A protein surface that mixes oily side chains with charged ones poses an awkward chemical problem. A binder gains by shielding the oily groups from water, but pays for every charge it buries without a partner. The target here, a nuclear pore complex subunit from Cytophagales, offers such a surface, and the binder is a helical miniprotein of 69 residues. All structures and outcomes below come from a structural model, so they are plausible predictions that no experiment has checked.

Target sequence: MYTAKGTESSPEIHLDFQKGLFRISGKSIPENPWEVYQPILDHLAEYQKAPISDTILEIELEFFNTSSSKMLLDIINELEKIHAANKSNVLIKWMYNDEDMMEVGEDFKYLLSVPFELINVS

Starting binder: PPRRYRKLLRKAALIATHIVVNVGGPVEDIVRMAIDEISDELKDPELRAYYDEIVEALRPTTREVNALQ

Predicted complex (target, then binder):
């Protein structure tokens, strides 16, 4: 299991590899997005070798910047590869509580092939 | 950026990012194409003023970079 504590500028992160449950939540405007997100990519590089049958990534961000969106797409693309290879049933859950984040989630969903669900949590 | 442009700039950045990640290529050219696509649809050349902000956010340097944004 990998965890990172959230701050006013970086998200809370929970990766449960045994359950296939990954969560990124809070706020993401880090000065160094690589330090925040690269650990997730490193863990996914190992996870993809023997993933659990069902993998869920929950994203519940109040706001995030463009560099964070790049890192999120890198992460989602790695999960999409696992899904496309039939190694795991992957689902991305985009959790939003306002219209701006709902519309952002719609844009992500439109661009991606991986199963992607928009969830209102307001 | 001004509030009215926030959604549009995020969309341009997401399109550009998707191309960079999945196709590759010069970041500056990709960002220009994404902004031009949206600017032409809206006939609003002010969106081009945010080109440098998006390029900076997508620049692949992470070592000695002072700040990203």

Each candidate carries one substitution and is compared with the reference, the best design so far. The first reference is the starting binder, which the model cannot place reliably on the target.

The first candidate changes V to Q at position 21, in the binder's first helix, where the valine has no contacts that can be assigned. Computed binding stays about level. With a polar amide here, the binder still lacks a settled position.

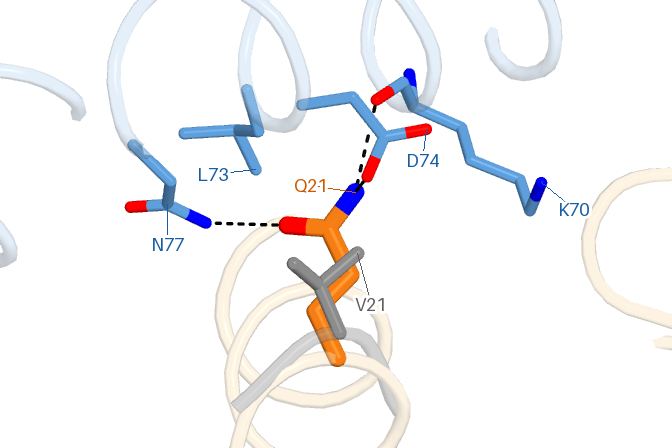
V to Q at position 21, with the old side chain gray, the new one orange, and target residues K70, L73, D74 and N77 blue. Only one of the repeated predictions is pictured each time, with dashes for its possible hydrogen bonds; the description keeps to bonds found in a majority of the models.

Next door comes N to Y at position 22, another residue without known partners. There is no real change in computed binding, and the added ring leaves the placement uncertain.

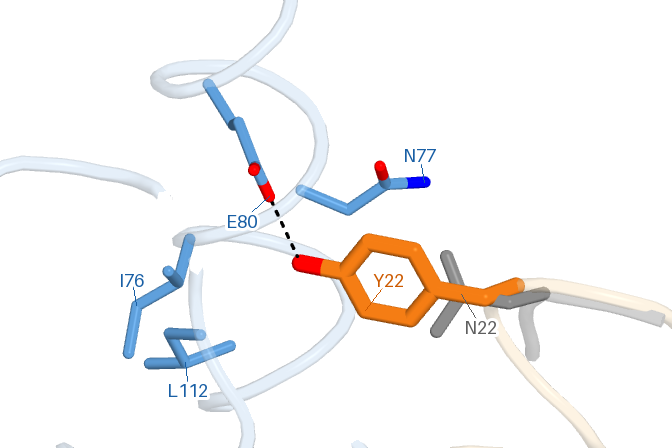
N to Y at position 22, with target residues I76, N77, E80 and L112.

L to F at position 14 trades a leucine, also without defined contacts, for an aromatic residue. Computed binding holds where it was, and no dependable pose emerges.

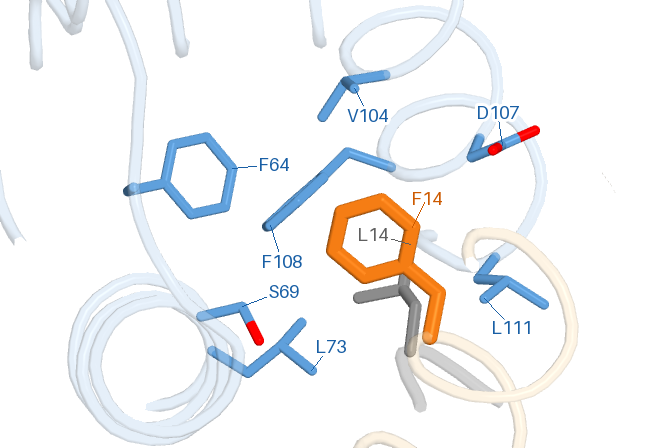
L to F at position 14, with target residues including V104, D107, F108 and L111.

One helical turn along is H to F at position 18, where the histidine likewise has no established partner. Computed binding goes up, and this candidate becomes the reference. The binder now takes a definite pose, with F18 against the target's L111. A nonpolar ring probably suits that leucine better than the smaller, polar imidazole does.

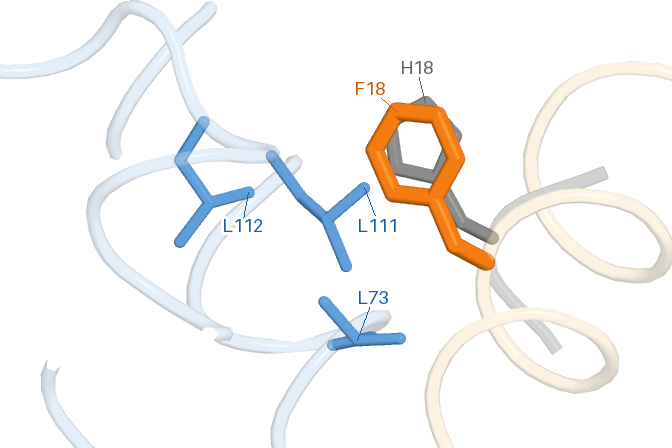
H to F at position 18, with target residues L73, L111 and L112.

In this pose, the binder's K7 forms a salt bridge with the target's E103. Changing K to R at position 7 leaves computed binding about the same, so lysine stays. Arginine keeps the bridge and also lies against E103, which suggests that either positive side chain serves.

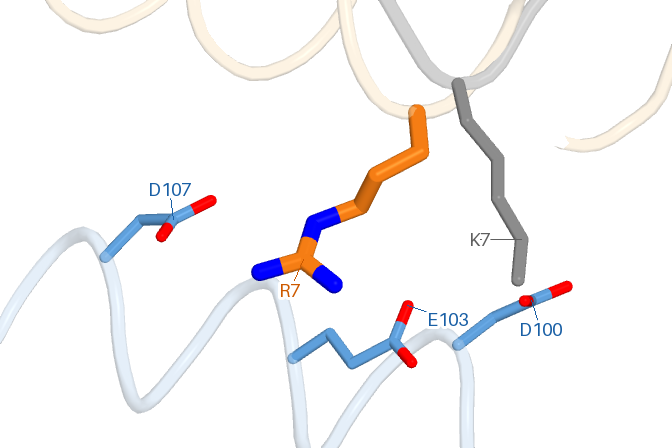
K to R at position 7, with target residues D100, E103 and D107.

V to L at position 21 enlarges a side chain that rests on the target's L73. Computed binding goes down, and the pose becomes uncertain. Leucine is hydrophobic too, so the likely trouble is its greater length or different branching.

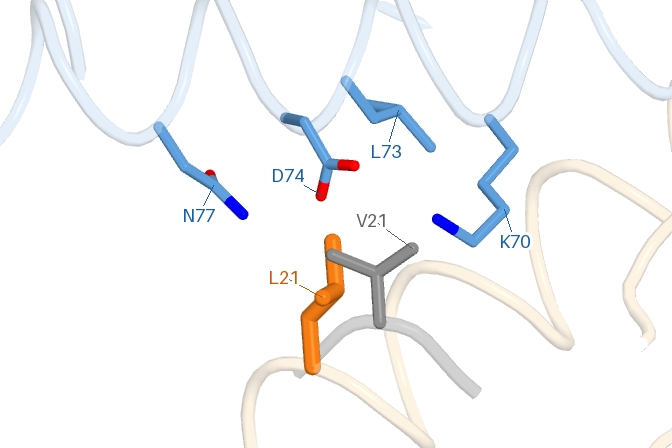
V to L at position 21, with target residues K70, L73, D74 and N77.

With F to Q at position 18, a flexible amide replaces the ring touching the target's L111. Computed binding falls sharply. The model can no longer seat the binder, presumably because glutamine lacks the broad nonpolar face that covered the leucine.

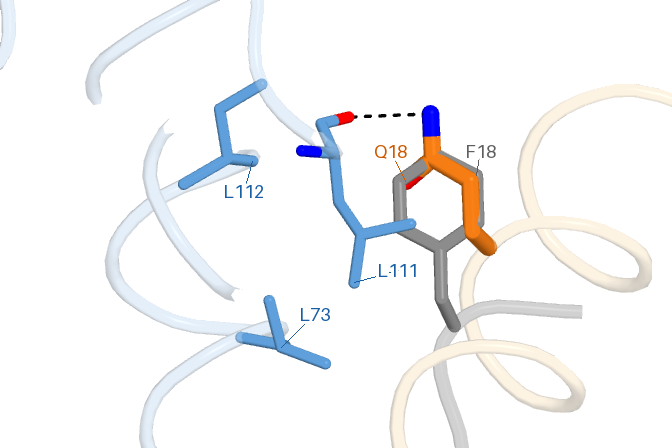
F to Q at position 18, with target residues L73, L111 and L112.

The binder's N22 makes a hydrogen bond to the target's N77. After N to E at position 22, computed binding is essentially unchanged, and the reference stands. Glutamate also bonds to N77, so its charge seems to add little.

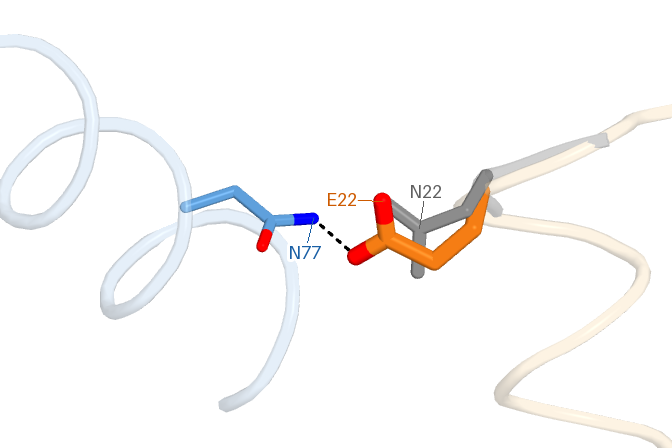
N to E at position 22, with target residue N77.

On the binder's third helix, I to L at position 54 reshapes a residue that only grazes the target's T66. Computed binding hardly moves, and isoleucine is kept. Leucine sits more fully against T66, but the binder's A57 loses contact with the target's S67, and the two effects may cancel.

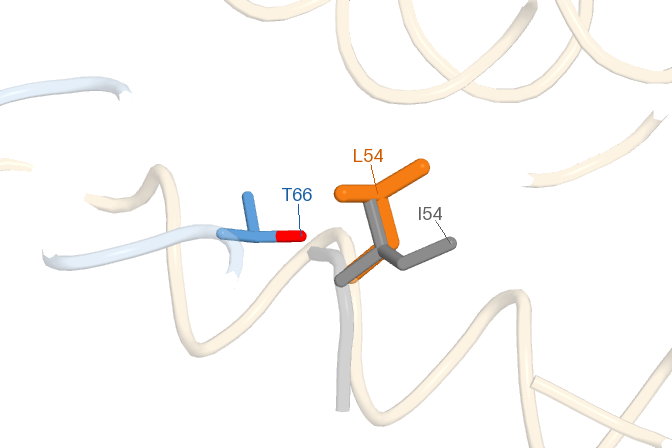
I to L at position 54, with target residue T66.

I to T at position 54 puts a smaller, more polar residue at the same glancing contact. Computed binding is again about level, with no change of reference. Threonine also just brushes T66, so this position appears to contribute little.

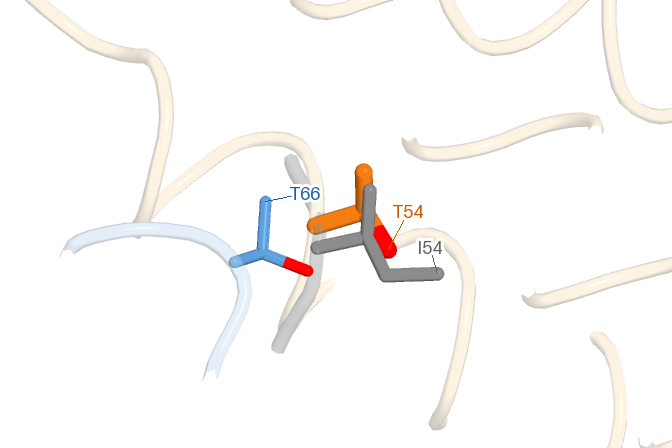
I to T at position 54, with target residue T66.

V to N at position 21 swaps the valine on the target's L73 for a polar residue of similar size. Computed binding goes down a long way, and the binder has no reliable placement. An amide is probably costly to bury against a leucine side chain, which offers it no hydrogen bond. Glutamine's earlier lack of effect fits this reading, since that design had no settled pose to lose.

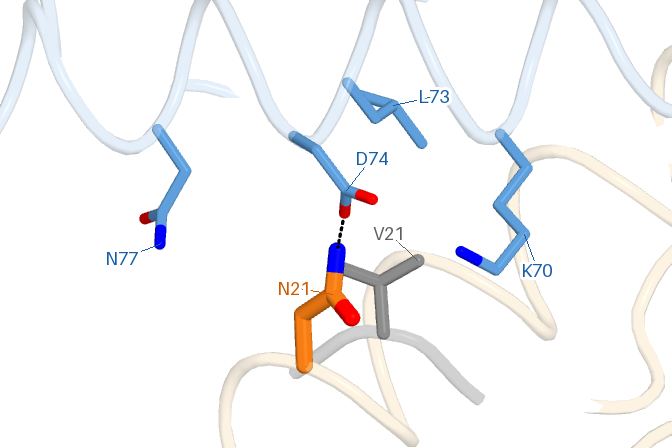
V to N at position 21, with target residues K70, L73, D74 and N77.

The binder's E64 leans on the target's W34 and forms a salt bridge with its K70. E to S at position 64 makes little difference to computed binding and is not carried forward. Serine gives up the bridge and scarcely reaches W34, implying that neither contact is essential.

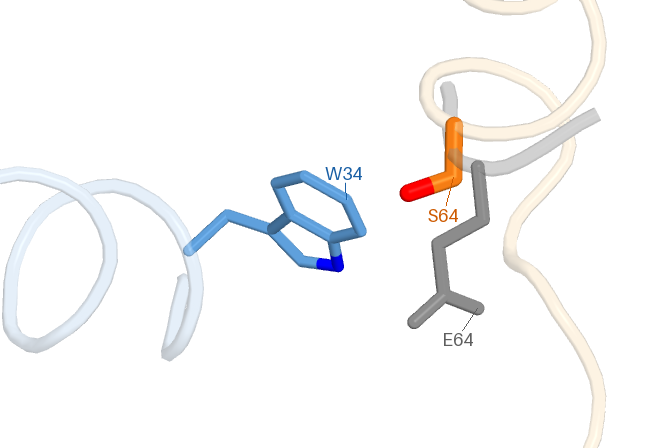
E to S at position 64, with target residue W34 and the old binder overlaid on the new pose.

L to F at position 58 introduces a ring where leucine nestles against the target's T66 and K70. The result is a large drop in computed binding, with no trustworthy pose. Phenylalanine may be too bulky and rigid for this space.

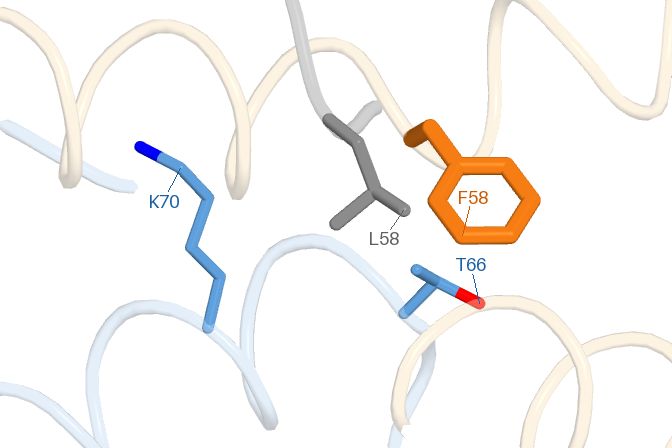
L to F at position 58, overlaid on the earlier design's pose, with target residues T66 and K70.

Its neighbor in the binder, A57, touches the target's T66 and S67. With A to I at position 57, computed binding goes up greatly, making this the new reference, with F18 retained. Surprisingly, I57 has no steady contact with the target. The pose shifts, and the binder's R3 now lies against the target's E99 and forms salt bridges with E99 and D100. Meanwhile, binder K11 loses its bridge to target D107, and binder L58 leaves T66 and K70. The larger side chain may favor a better overall seating, though the contacts alone do not explain the size of the gain.

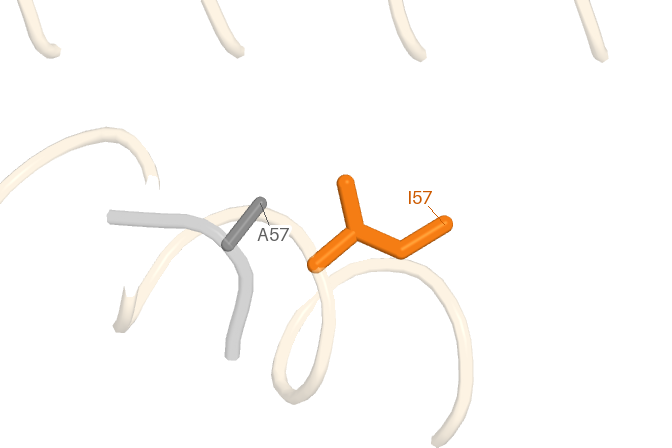
A to I at position 57, with the old binder overlaid on the new pose and no target residue near enough to draw.

The binder's F18 now touches both L73 and L111 of the target. Changing F to N at position 18 sends computed binding steeply down and leaves the pose unresolved. As with glutamine, a polar amide seems unable to stand in for the ring.

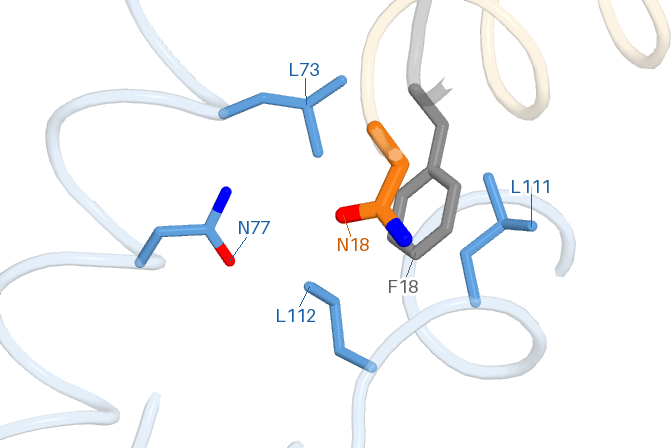
F to N at position 18, with target residues L73, N77, L111 and L112.

V to I at position 21 adds a single carbon to the valine, which still rests on the target's L73. Computed binding drops heavily, and the binder loses its defined position. Isoleucine shares valine's branching near the backbone, so this result, together with leucine's, points to a tight limit on size.

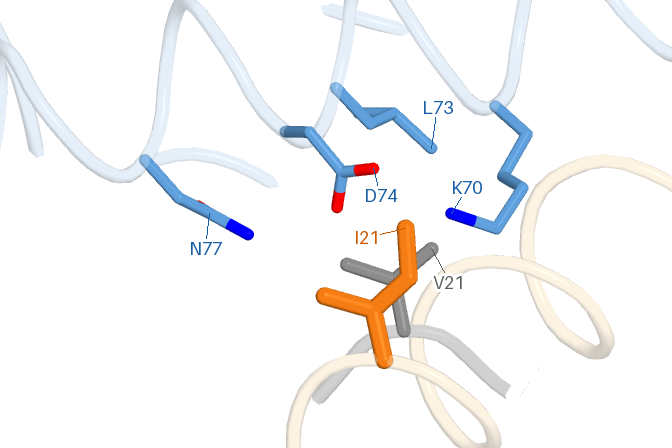
V to I at position 21, with target residues K70, L73, D74 and N77.

Near the binder's C terminus, L to K at position 68 puts a charge on a residue that contacts the target's S67 and K70. Computed binding goes far down, with no clear pose remaining. Lost leucine packing and repulsion from K70 are both plausible causes.

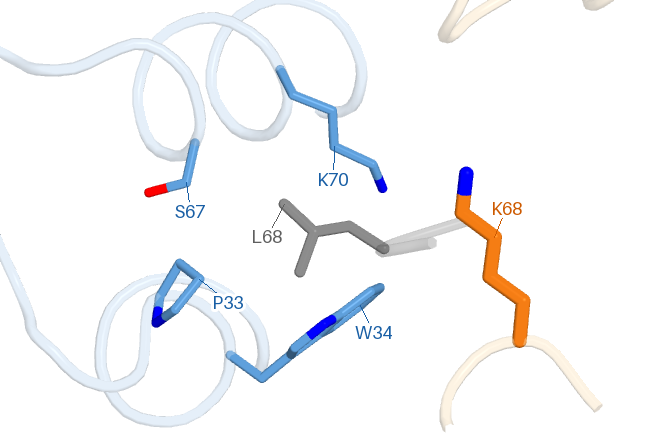
L to K at position 68, overlaid on the earlier design's pose, with target residues P33, W34, S67 and K70.

F to Y at position 18 adds a hydroxyl to the ring lying on the target's L73 and L111. Computed binding stays about the same, and phenylalanine remains. Tyrosine touches both leucines too, supporting the idea that the six-membered ring is what matters.

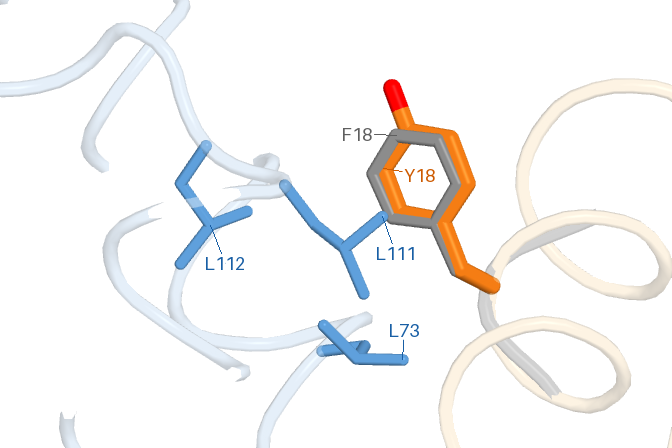
F to Y at position 18, with target residues L73, L111 and L112.

The best design overall carries two substitutions, H to F at position 18 and A to I at position 57. Its computed binding is far above that of the start, and the model is confident about its interface.

Final binder: PPRRYRKLLRKAALIATFIVVNVGGPVEDIVRMAIDEISDELKDPELRAYYDEIVEILRPTTREVNALQ

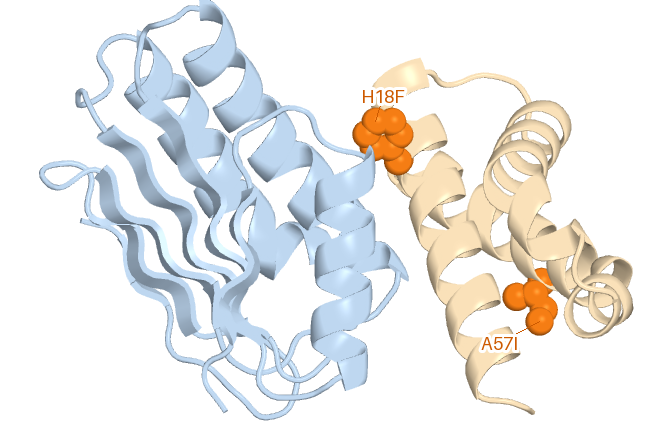
The whole final complex, with the target pale blue, the binder pale orange, and the side chains that differ from the start as orange spheres.

Against this target, the predictions favor a helix that lays hydrophobic side chains across the target's L73 and L111, here using the binder's L14, I15, F18 and V21, alongside T17. Position 18 does best with phenylalanine or tyrosine, and poorly with histidine or an amide. Position 21 appears to need a small nonpolar residue, and nothing tried improves on valine.

Around that core, the modelled interface pairs the binder's positive R3, K7 and R10 with the target's acidic patch of E99, D100 and E103. Binder N22 and E37 add hydrogen bonds to target N77 and Y110, respectively. Of these positions, only 7 and 22 are varied, and each accepts a replacement that preserves its interaction.

On the third helix, the binder's T61, V65 and L68 cover the target's T66, S67 and K70. The predictions prefer isoleucine to alanine at position 57, apparently through its effect on the whole pose, while positions 54 and 64 look tolerant in the earlier pose. They argue against polar amides at 18 or 21, extra bulk at 21, lysine at 68 and, at least before the pose shifts, phenylalanine at 58.